# Reshaping a nanobody against a Cobetia ArsR/SmtB regulator

The target, an ArsR/SmtB family metalloregulator and transcription factor from Cobetia: MTPLQVFKCLAEDTRLTVVQLLAQMEELCVCEFIWLLEQRAMPISQPKVSRHLAQLRDAGLLTSQRRGQWVHYRLAPDLPAWCHQILATLCQANAREVSRWVAWLETMPNRPVRCC

The starting nanobody: QVQLVESGGGLVQAGGSLRLSCAASGSILNYLPKGWYRQAPGKERELVAAINIADSAKYADSVKGRFTISRDNAKNTVYLQMNSLKPEDTAVYYCNFGLGKFLRSSGDGFAYWGKGTPVTVSS

The two are predicted to dock like this:
């Protein structure tokens, strides 16, 4: 993957939010992303979130695994060092927001059990 | 270059306590998730504890209630307070700073690892 491909893929609010969350957490499912975006007053349909997640996976930024009826996503384990550094810098620059988002997810009712 | 330096290991009697520290050079790592892994002789490396940007922590079942992970972002340091130590806690302990991947027992993917600090718990 090229830097241009990565920056083009990250030039969208939902996809940028997804990678920042996954930089902090091992894996998340579609329902967790939908729930968080609702807390941010950015409601989104499941098909739209799924398309964003597919774009990130196809670019090589995420991998996925089906568990029960939900697909779970993670950052790709083989990310180049420059990608890792971009995401780390982004989380540092946006630390207050990312910390708030992660804290919100920790309060999600019926978290992971409903996604399996 | 990024270096992770562990300290605080050693020999302790069962029921004792140790506090491990891991300091990282370079400020870019301050907001990465951080964790501790351990590897006993003849066993695979396993996750012990991890902490994220929101101070939410996870623990291996075998250490819950006895170990506490914490961080100090100003010092770019992660700590592991180990209480009520048992002989089965004997291992080399490794700190880890890495995006999103350190909560798995395998520790696969891109991450920064320390050299390890040995802990021996005598009966």
């Amino acid at each position: 993957m090229t830097p241009l491909q990565v920056f083009k893929c990250l030039a969208e609010d939902t996809r940028l939010t997804v990678v920042q969350l996954l930089a902090q957490m091992e894996e998340l499912c579609v329902c967790e992303f939908i729930w968080l975006l609702e807390q941010r007053a950015m409601p989104i349909s499941q098909p739209k979130v799924s398309r964003h997640l597919a774009q990130l996976r196809d670019a090589g930024l995420l991998t996925s695994q089906r568990r029960g009826q939900w697909v779970h996503y993670r950052l790709a384990p083989d990310l180049p060092a420059w990608c890792h550094q971009i995401l780390a810098t982004l989380c540092q620059a946006n630390a207050r927001e990312v910390s708030r988002w992660v804290a919100w997810l920790e309060t999600m009712p019926n978290r992971p059990v409903r996604c399996c | 270059q990024v270096q992770l330096v562990e300290s605080g290991g050693g020999l302790v009697q069962a029921g004792g306590s140790l506090r491990l520290s891991c300091a990282a050079s370079g400020s870019i790592l301050n907001y990465l998730p951080k964790g501790w892994y351990r590897q006993a002789p003849g066993k695979e490396r396993e996750l012990v504890a991890a902490i994220n940007i929101a101070d939410s922590a996870k623990y291996a079942d075998s250490v819950k209630g006895r170990f506490t992970i914490s961080r100090d972002n100003a010092k770019n340091t992660v700590y592991l307070q180990m209480n009520s130590l048992k002989p089965e806690d004997t291992a080399v302990y490794y700190c880890n700073f890495g995006l999103g991947k350190f909560l798995r027992s395998s520790g696969d993917g891109f991450a920064y690892w320390g050299k390890g600090t040995p802990v021996t718990v005598s009966s």

The site on the target brings together a helix end and its adjoining loop (Leu22 to Glu26), a strand and loop (Arg74 to Leu79), and a helical surface from His84 to Glu106. It mixes nonpolar side chains with glutamines and a few charges. The nanobody meets it with all three binding loops, CDR1, CDR2 and CDR3. Residues are numbered sequentially along each chain, without an antibody numbering scheme.

Every structure and effect here is a prediction, and none rests on a binding measurement. Each trial mutates the current lead, the best design up to that point.

1. What does Lys101→Ile do in the binder's CDR3? Predicted affinity increases, and this variant becomes the current lead. Lysine has no stable partner, and isoleucine only grazes target Glu26. Elsewhere, binder Asn52 settles against target Gln24 and binder Lys58 forms a salt bridge with Glu26, while binder Leu103 and Arg104 stop packing against Glu26 and Ile53 leaves target Val102. The benefit may come from this rearrangement more than from the isoleucine's own contact.

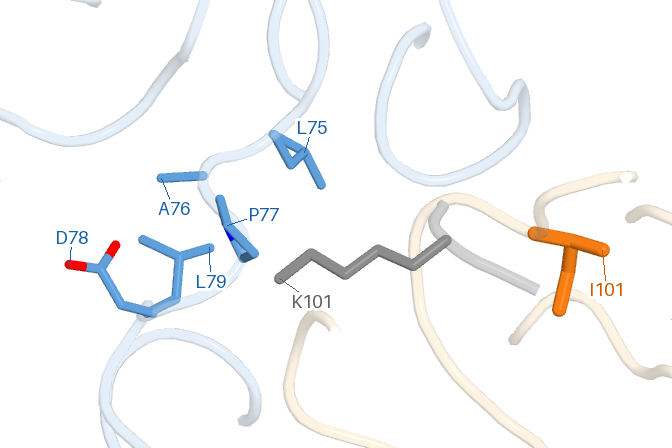
Lys101→Ile beside target Leu75 to Leu79, with the old side chain gray, the new one orange and target residues blue. The close-ups each come from a single predicted structure, whose polar contacts are dashed; the description keeps to bonds found in a majority of the models.

2. How does the binder fare with Tyr31→Phe in CDR1 and Asp108→Gly in CDR3? It is inferior to the current lead by the score. Phenylalanine keeps the backbone hydrogen bond to target Gln24 and the contacts with Gln92 and Ala95. Glycine gives up a faint contact with target Pro77, and binder Asn52 slips off Gln24. A floppier CDR3 could be responsible, but this trial cannot separate the mutations.

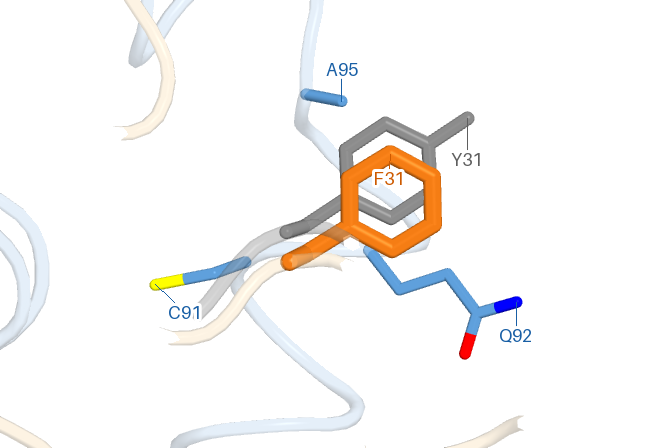
Tyr31→Phe with target Cys91, Gln92 and Ala95.

3. What follows from Gly100→Arg in CDR3? The mutation is predicted to destabilize the complex severely. The glycine's backbone hydrogen-bonds to the backbone of target Ala23, whereas arginine loses that bond and merely brushes Gln24 and Glu26. Binder Leu32, Pro33 and Asn52 also lose contacts, although Ile53 regains target Val102. Such a close approach between backbones probably leaves little room for a long side chain.

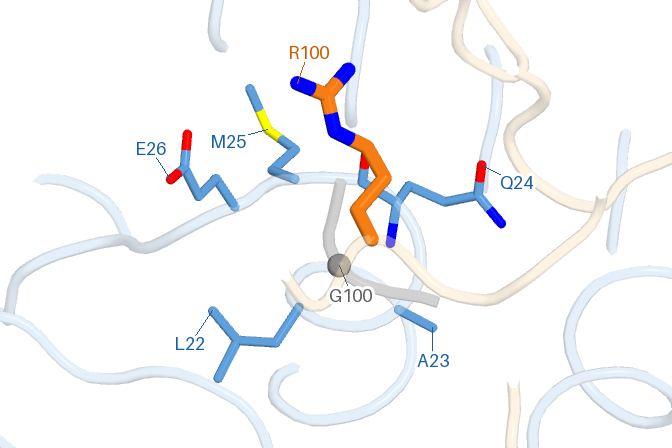
Gly100→Arg with target Leu22 to Glu26.

4. And Pro33→Thr in CDR1? Predicted affinity decreases sharply. The binder's proline rests against target Ala23 and Gln24, but the threonine variant cannot be placed reliably on the target, so its contacts are unknown. One possibility is that a hydroxyl is poorly accommodated here.

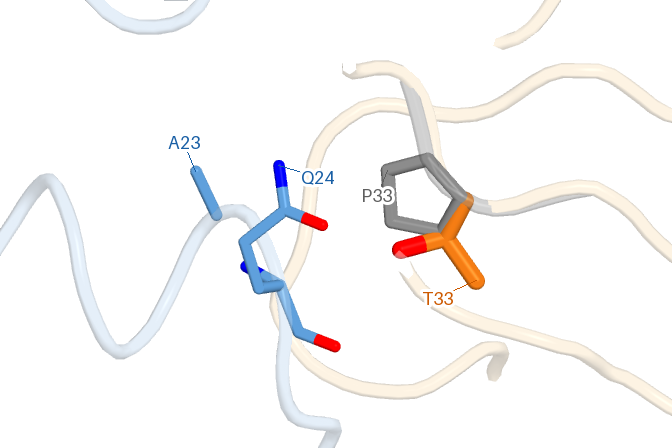
Pro33→Thr, laid onto the earlier design's pose, with target Ala23 and Gln24.

5. What if Tyr31→Phe is paired with Ala111→Gly in CDR3? The pair is expected to hurt. Binder position 31 keeps its contacts, and position 111 has no lasting contact as either residue. The visible losses are indirect: binder Leu32 parts from target His84, and binder Pro33 from target Ala23, which suggests a less snug CDR1.

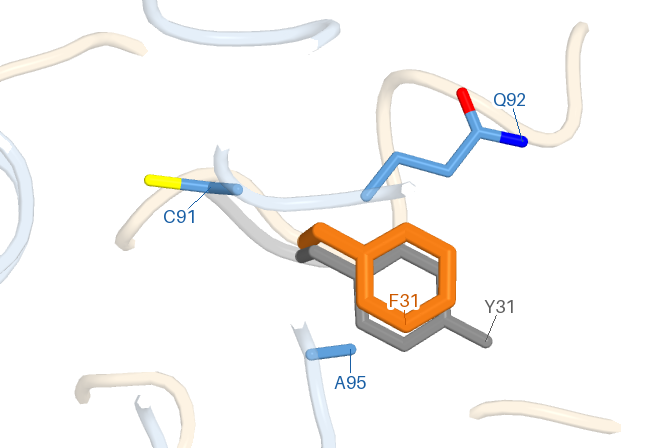
Tyr31→Phe beside target Cys91, Gln92 and Ala95.

6. How does Pro33→Val with Ala111→Gly compare? It is superior by the score, and both mutations enter the current lead. Valine keeps proline's contact with target Gln24 but not Ala23, while position 111 still has no partner. Binder Tyr31 trades target Ala95 for Ala88, and binder Leu32 leaves His84 and Ala88. These contacts do not clearly explain the gain. Valine is shaped like threonine, so the contrast with trial 4 hints at a nonpolar preference, though Gly111 may contribute.

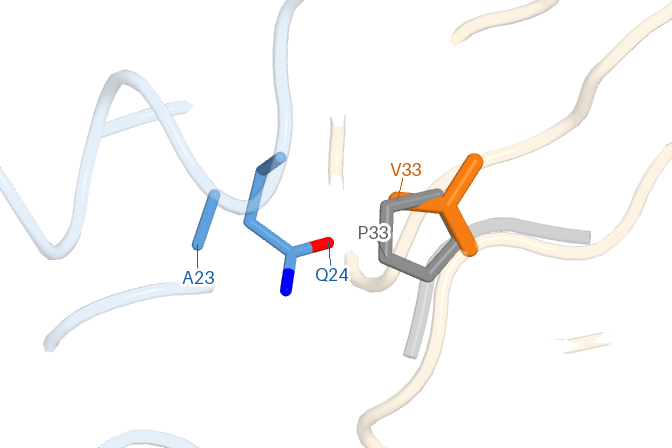
Pro33→Val with target Ala23 and Gln24.

7. What is the effect of Leu99→Phe in CDR3? It is expected to hurt badly. The binder's leucine sits against target His84, Leu87 and Ala88. Phenylalanine keeps these and reaches Ala23 and Leu75 too, while binder Asn52 loses its contact with target Gln24. Touching more residues need not mean fitting better: the rigid ring may crowd this largely nonpolar patch.

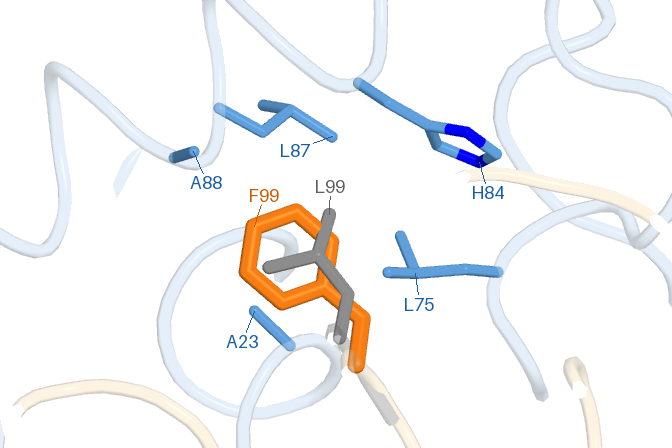
Leu99→Phe among target Ala23, Leu75, His84, Leu87 and Ala88.

8. What happens with Ile101→Leu and Phe110→Ala, both in CDR3? Predicted affinity decreases. Leucine meets target Glu26, where the current lead's isoleucine makes no consistent contact. Binder Phe110, however, spans target His84, Gln85 and Ala88, and alanine reaches only His84. The nanobody also shifts on the target. Losing the ring's broad cover of the helix is a plausible cause, although neither mutation is tested alone.

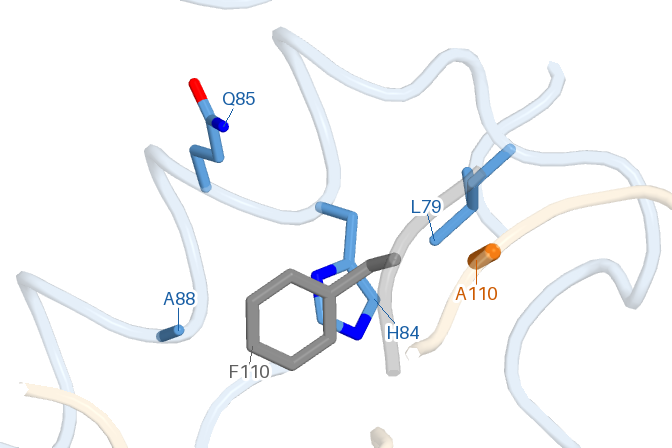
Phe110→Ala with target Leu79, His84, Gln85 and Ala88.

9. What about Ile28→Asn in CDR1 with Leu103→Pro in CDR3? Together they are predicted to stabilize the complex greatly, and both join the current lead. Position 28 has no steady partner before or after. Leucine at 103 lies against target Glu26, while proline only skims Glu26 and Arg74. The gains appear nearby: binder Leu99 adds a backbone hydrogen bond to target His84, and binder Phe102 settles onto target Leu75 and Ala76. Proline restricts the backbone and may hold CDR3 in a favorable shape, but a role for Asn28 cannot be excluded.

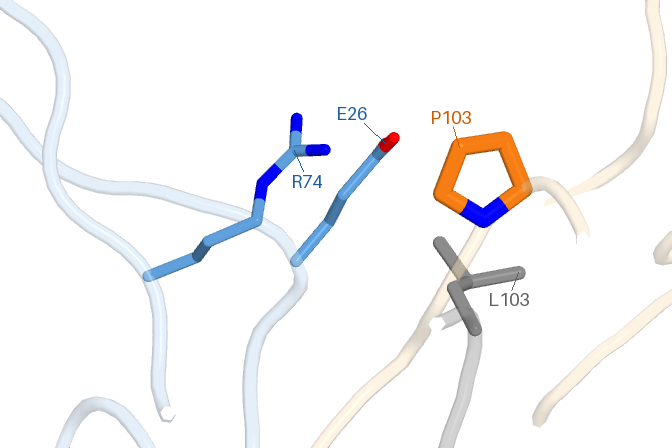
Leu103→Pro near target Glu26 and Arg74, with the old binder laid onto the new pose.

10. How does CDR1 respond to Tyr31→Thr and Val33→Ser? The variant is far inferior by the score. In the current lead, Tyr31 covers target Ala88, Cys91 and Gln92 and makes a backbone hydrogen bond to Gln24, which binder Val33 also touches. The variant yields no trustworthy binding geometry. Two small polar side chains probably supply too little packing surface.

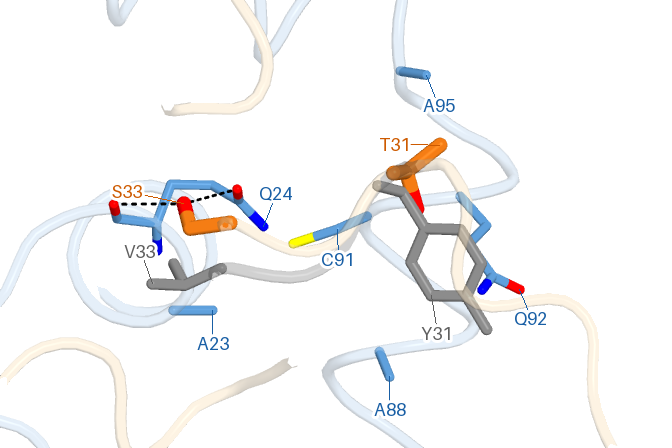
Tyr31→Thr and Val33→Ser with target Ala23, Gln24, Ala88, Cys91, Gln92 and Ala95.

11. What does Tyr31→Phe do alone? Predicted affinity is essentially unchanged, and the current lead keeps tyrosine. Either residue lies across target Ala88, Cys91 and Gln92 and makes the backbone hydrogen bond to Gln24, so the hydroxyl appears dispensable. This points toward the glycine mutations as the cost in trials 2 and 5, although those trials use an earlier lead.

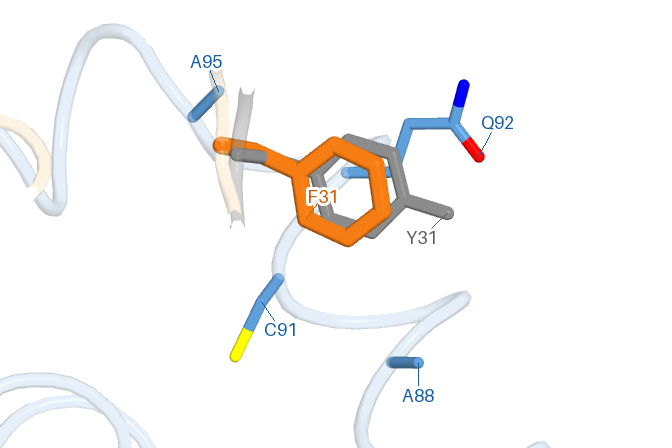
Tyr31→Phe with target Ala88, Cys91, Gln92 and Ala95.

12. And Tyr31→Phe together with Leu99→Ile? The variant is about level by the score, so the current lead stands. Position 31 behaves as before, and isoleucine touches the same target residues as leucine: Ala23, His84, Leu87 and Ala88. The backbone hydrogen bond to His84 disappears and binder Phe102 leaves target Ala76, but binder Phe110 picks up target Gln85. An aliphatic side chain of the same size seems acceptable at 99.

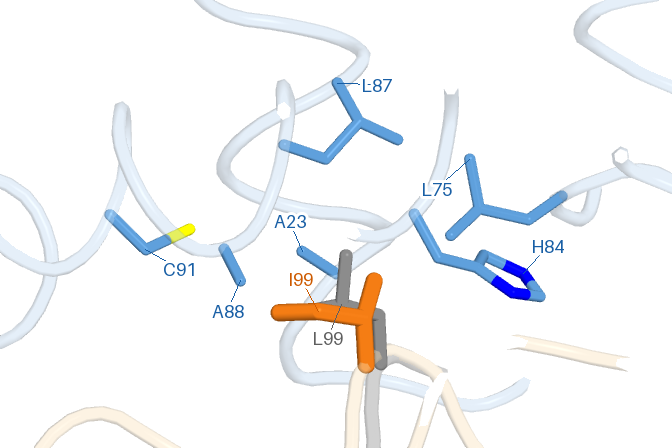
Leu99→Ile among target Ala23, Leu75, His84, Leu87, Ala88 and Cys91.

13. What comes of Leu99→Pro? Predicted affinity decreases steeply. Proline still touches target His84 but loses Ala23, Leu87, Ala88 and the backbone hydrogen bond, and binder Phe102 comes away from target Ala76. With a short ring and no backbone NH, proline probably both underfills the patch and distorts the loop.

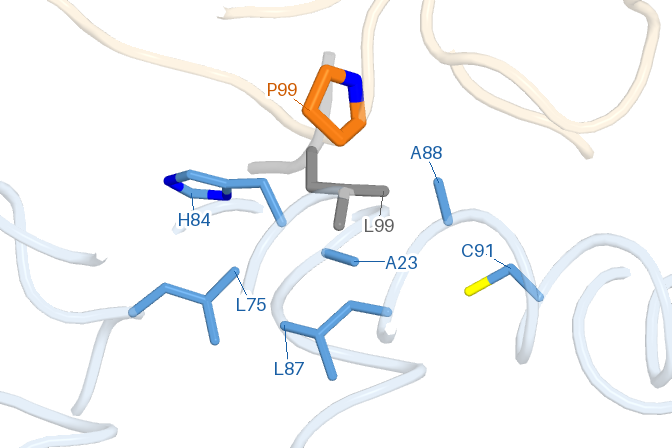
Leu99→Pro with target Ala23, Leu75, His84, Leu87, Ala88 and Cys91.

14. How do Tyr31→Gln and Pro103→Tyr perform? They are predicted to destabilize the complex. Glutamine preserves the backbone hydrogen bond to target Gln24 and the contacts with Cys91 and Gln92, but misses Ala88. Tyrosine at 103 leans on target Arg74, which proline hardly reaches. That added contact apparently cannot offset losing the aromatic ring at 31, the backbone restraint at 103, or both.

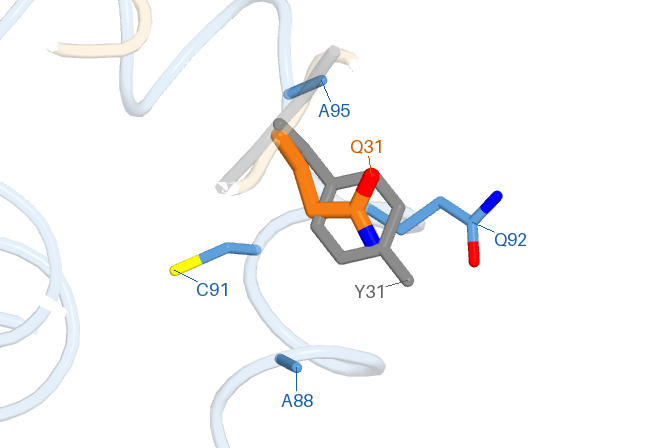
Tyr31→Gln with target Ala88, Cys91, Gln92 and Ala95.

15. What if CDR3 takes Ile101→Thr and Gly109→Asp? The combination is expected to hurt a great deal. In the current lead, Ile101 nestles against target Met25 and Glu26, whereas threonine meets Leu75. Aspartate loses glycine's light touch on target Leu79. Binder Leu99 also loses its hydrogen bond to target His84, and binder Phe102 lifts off Leu75 and Ala76. These are the contacts gained in trial 9, suggesting that one or both mutations upset the loop's shape.

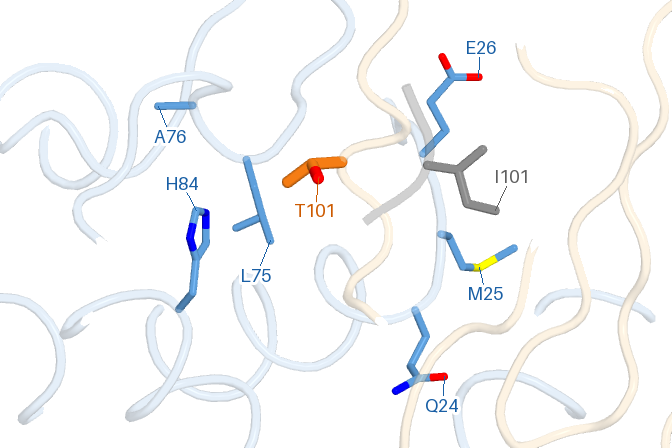
Ile101→Thr with target Gln24, Met25, Glu26, Leu75, Ala76 and His84.

16. What results from Tyr31→Lys with Leu99→Pro? The design is far inferior by the score. Binder Tyr31 and Leu99 together cover target Ala23 and the helix from His84 to Gln92, and with both replaced no dependable pose emerges. Proline at 99 is already very costly alone, so lysine's share is unknown.

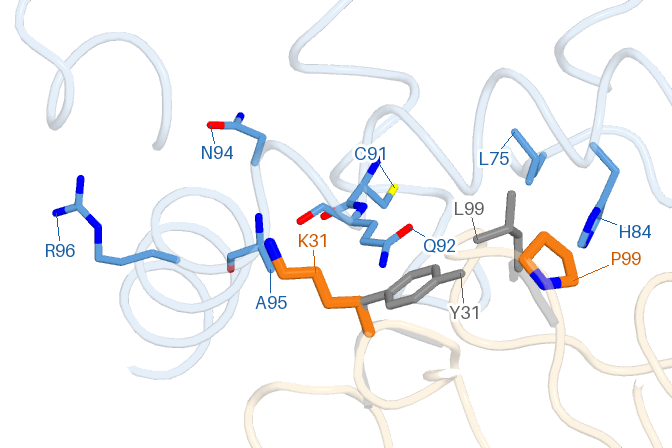
Tyr31→Lys and Leu99→Pro, laid onto the earlier design's pose, with target residues including Leu75, His84, Cys91, Gln92 and Ala95.

The best design overall comes from trial 9. It carries Ile28→Asn, Pro33→Val, Lys101→Ile, Leu103→Pro and Ala111→Gly, has a confidently modelled interface, and is far superior to the starting nanobody by the score.

Its sequence: QVQLVESGGGLVQAGGSLRLSCAASGSNLNYLVKGWYRQAPGKERELVAAINIADSAKYADSVKGRFTISRDNAKNTVYLQMNSLKPEDTAVYYCNFGLGIFPRSSGDGFGYWGKGTPVTVSS

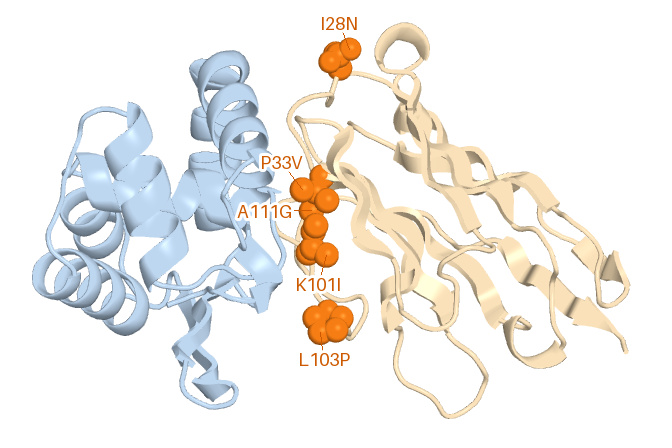
The whole final complex, with the target pale blue, the binder pale orange and side chains that differ from the start as orange spheres.

The predictions favor a binder that closely surrounds target Ala23 and Gln24. Binder Gly100 bonds backbone to backbone with Ala23, while Tyr31, Asn52 and Ile53 hydrogen-bond to Gln24 and Val33 rests against it. In CDR2, Ile53 and Ala54 also cover the target helix from Ala95 to Val102, Ser56 hydrogen-bonds to target Glu106, and Lys58 pairs with target Glu26, although no trial tests alternatives in that loop.

Among the binder's side chains, the predictions favor glycine at 100, a medium aliphatic residue such as leucine or isoleucine at 99, and tyrosine or phenylalanine at 31. With less certainty, because the evidence comes mostly from paired mutations, they favor a compact nonpolar residue at 33, isoleucine at 101, phenylalanine at 110, and proline at 103, which may help seat Phe102 on target Leu75 to Pro77.

They disfavor arginine at 100, phenylalanine or proline at 99, and small polar residues at 33. Removing the aromatic rings at 31 or 110 also looks risky, as does any mutation that pulls CDR3 away from target His84, Leu75 and Ala76.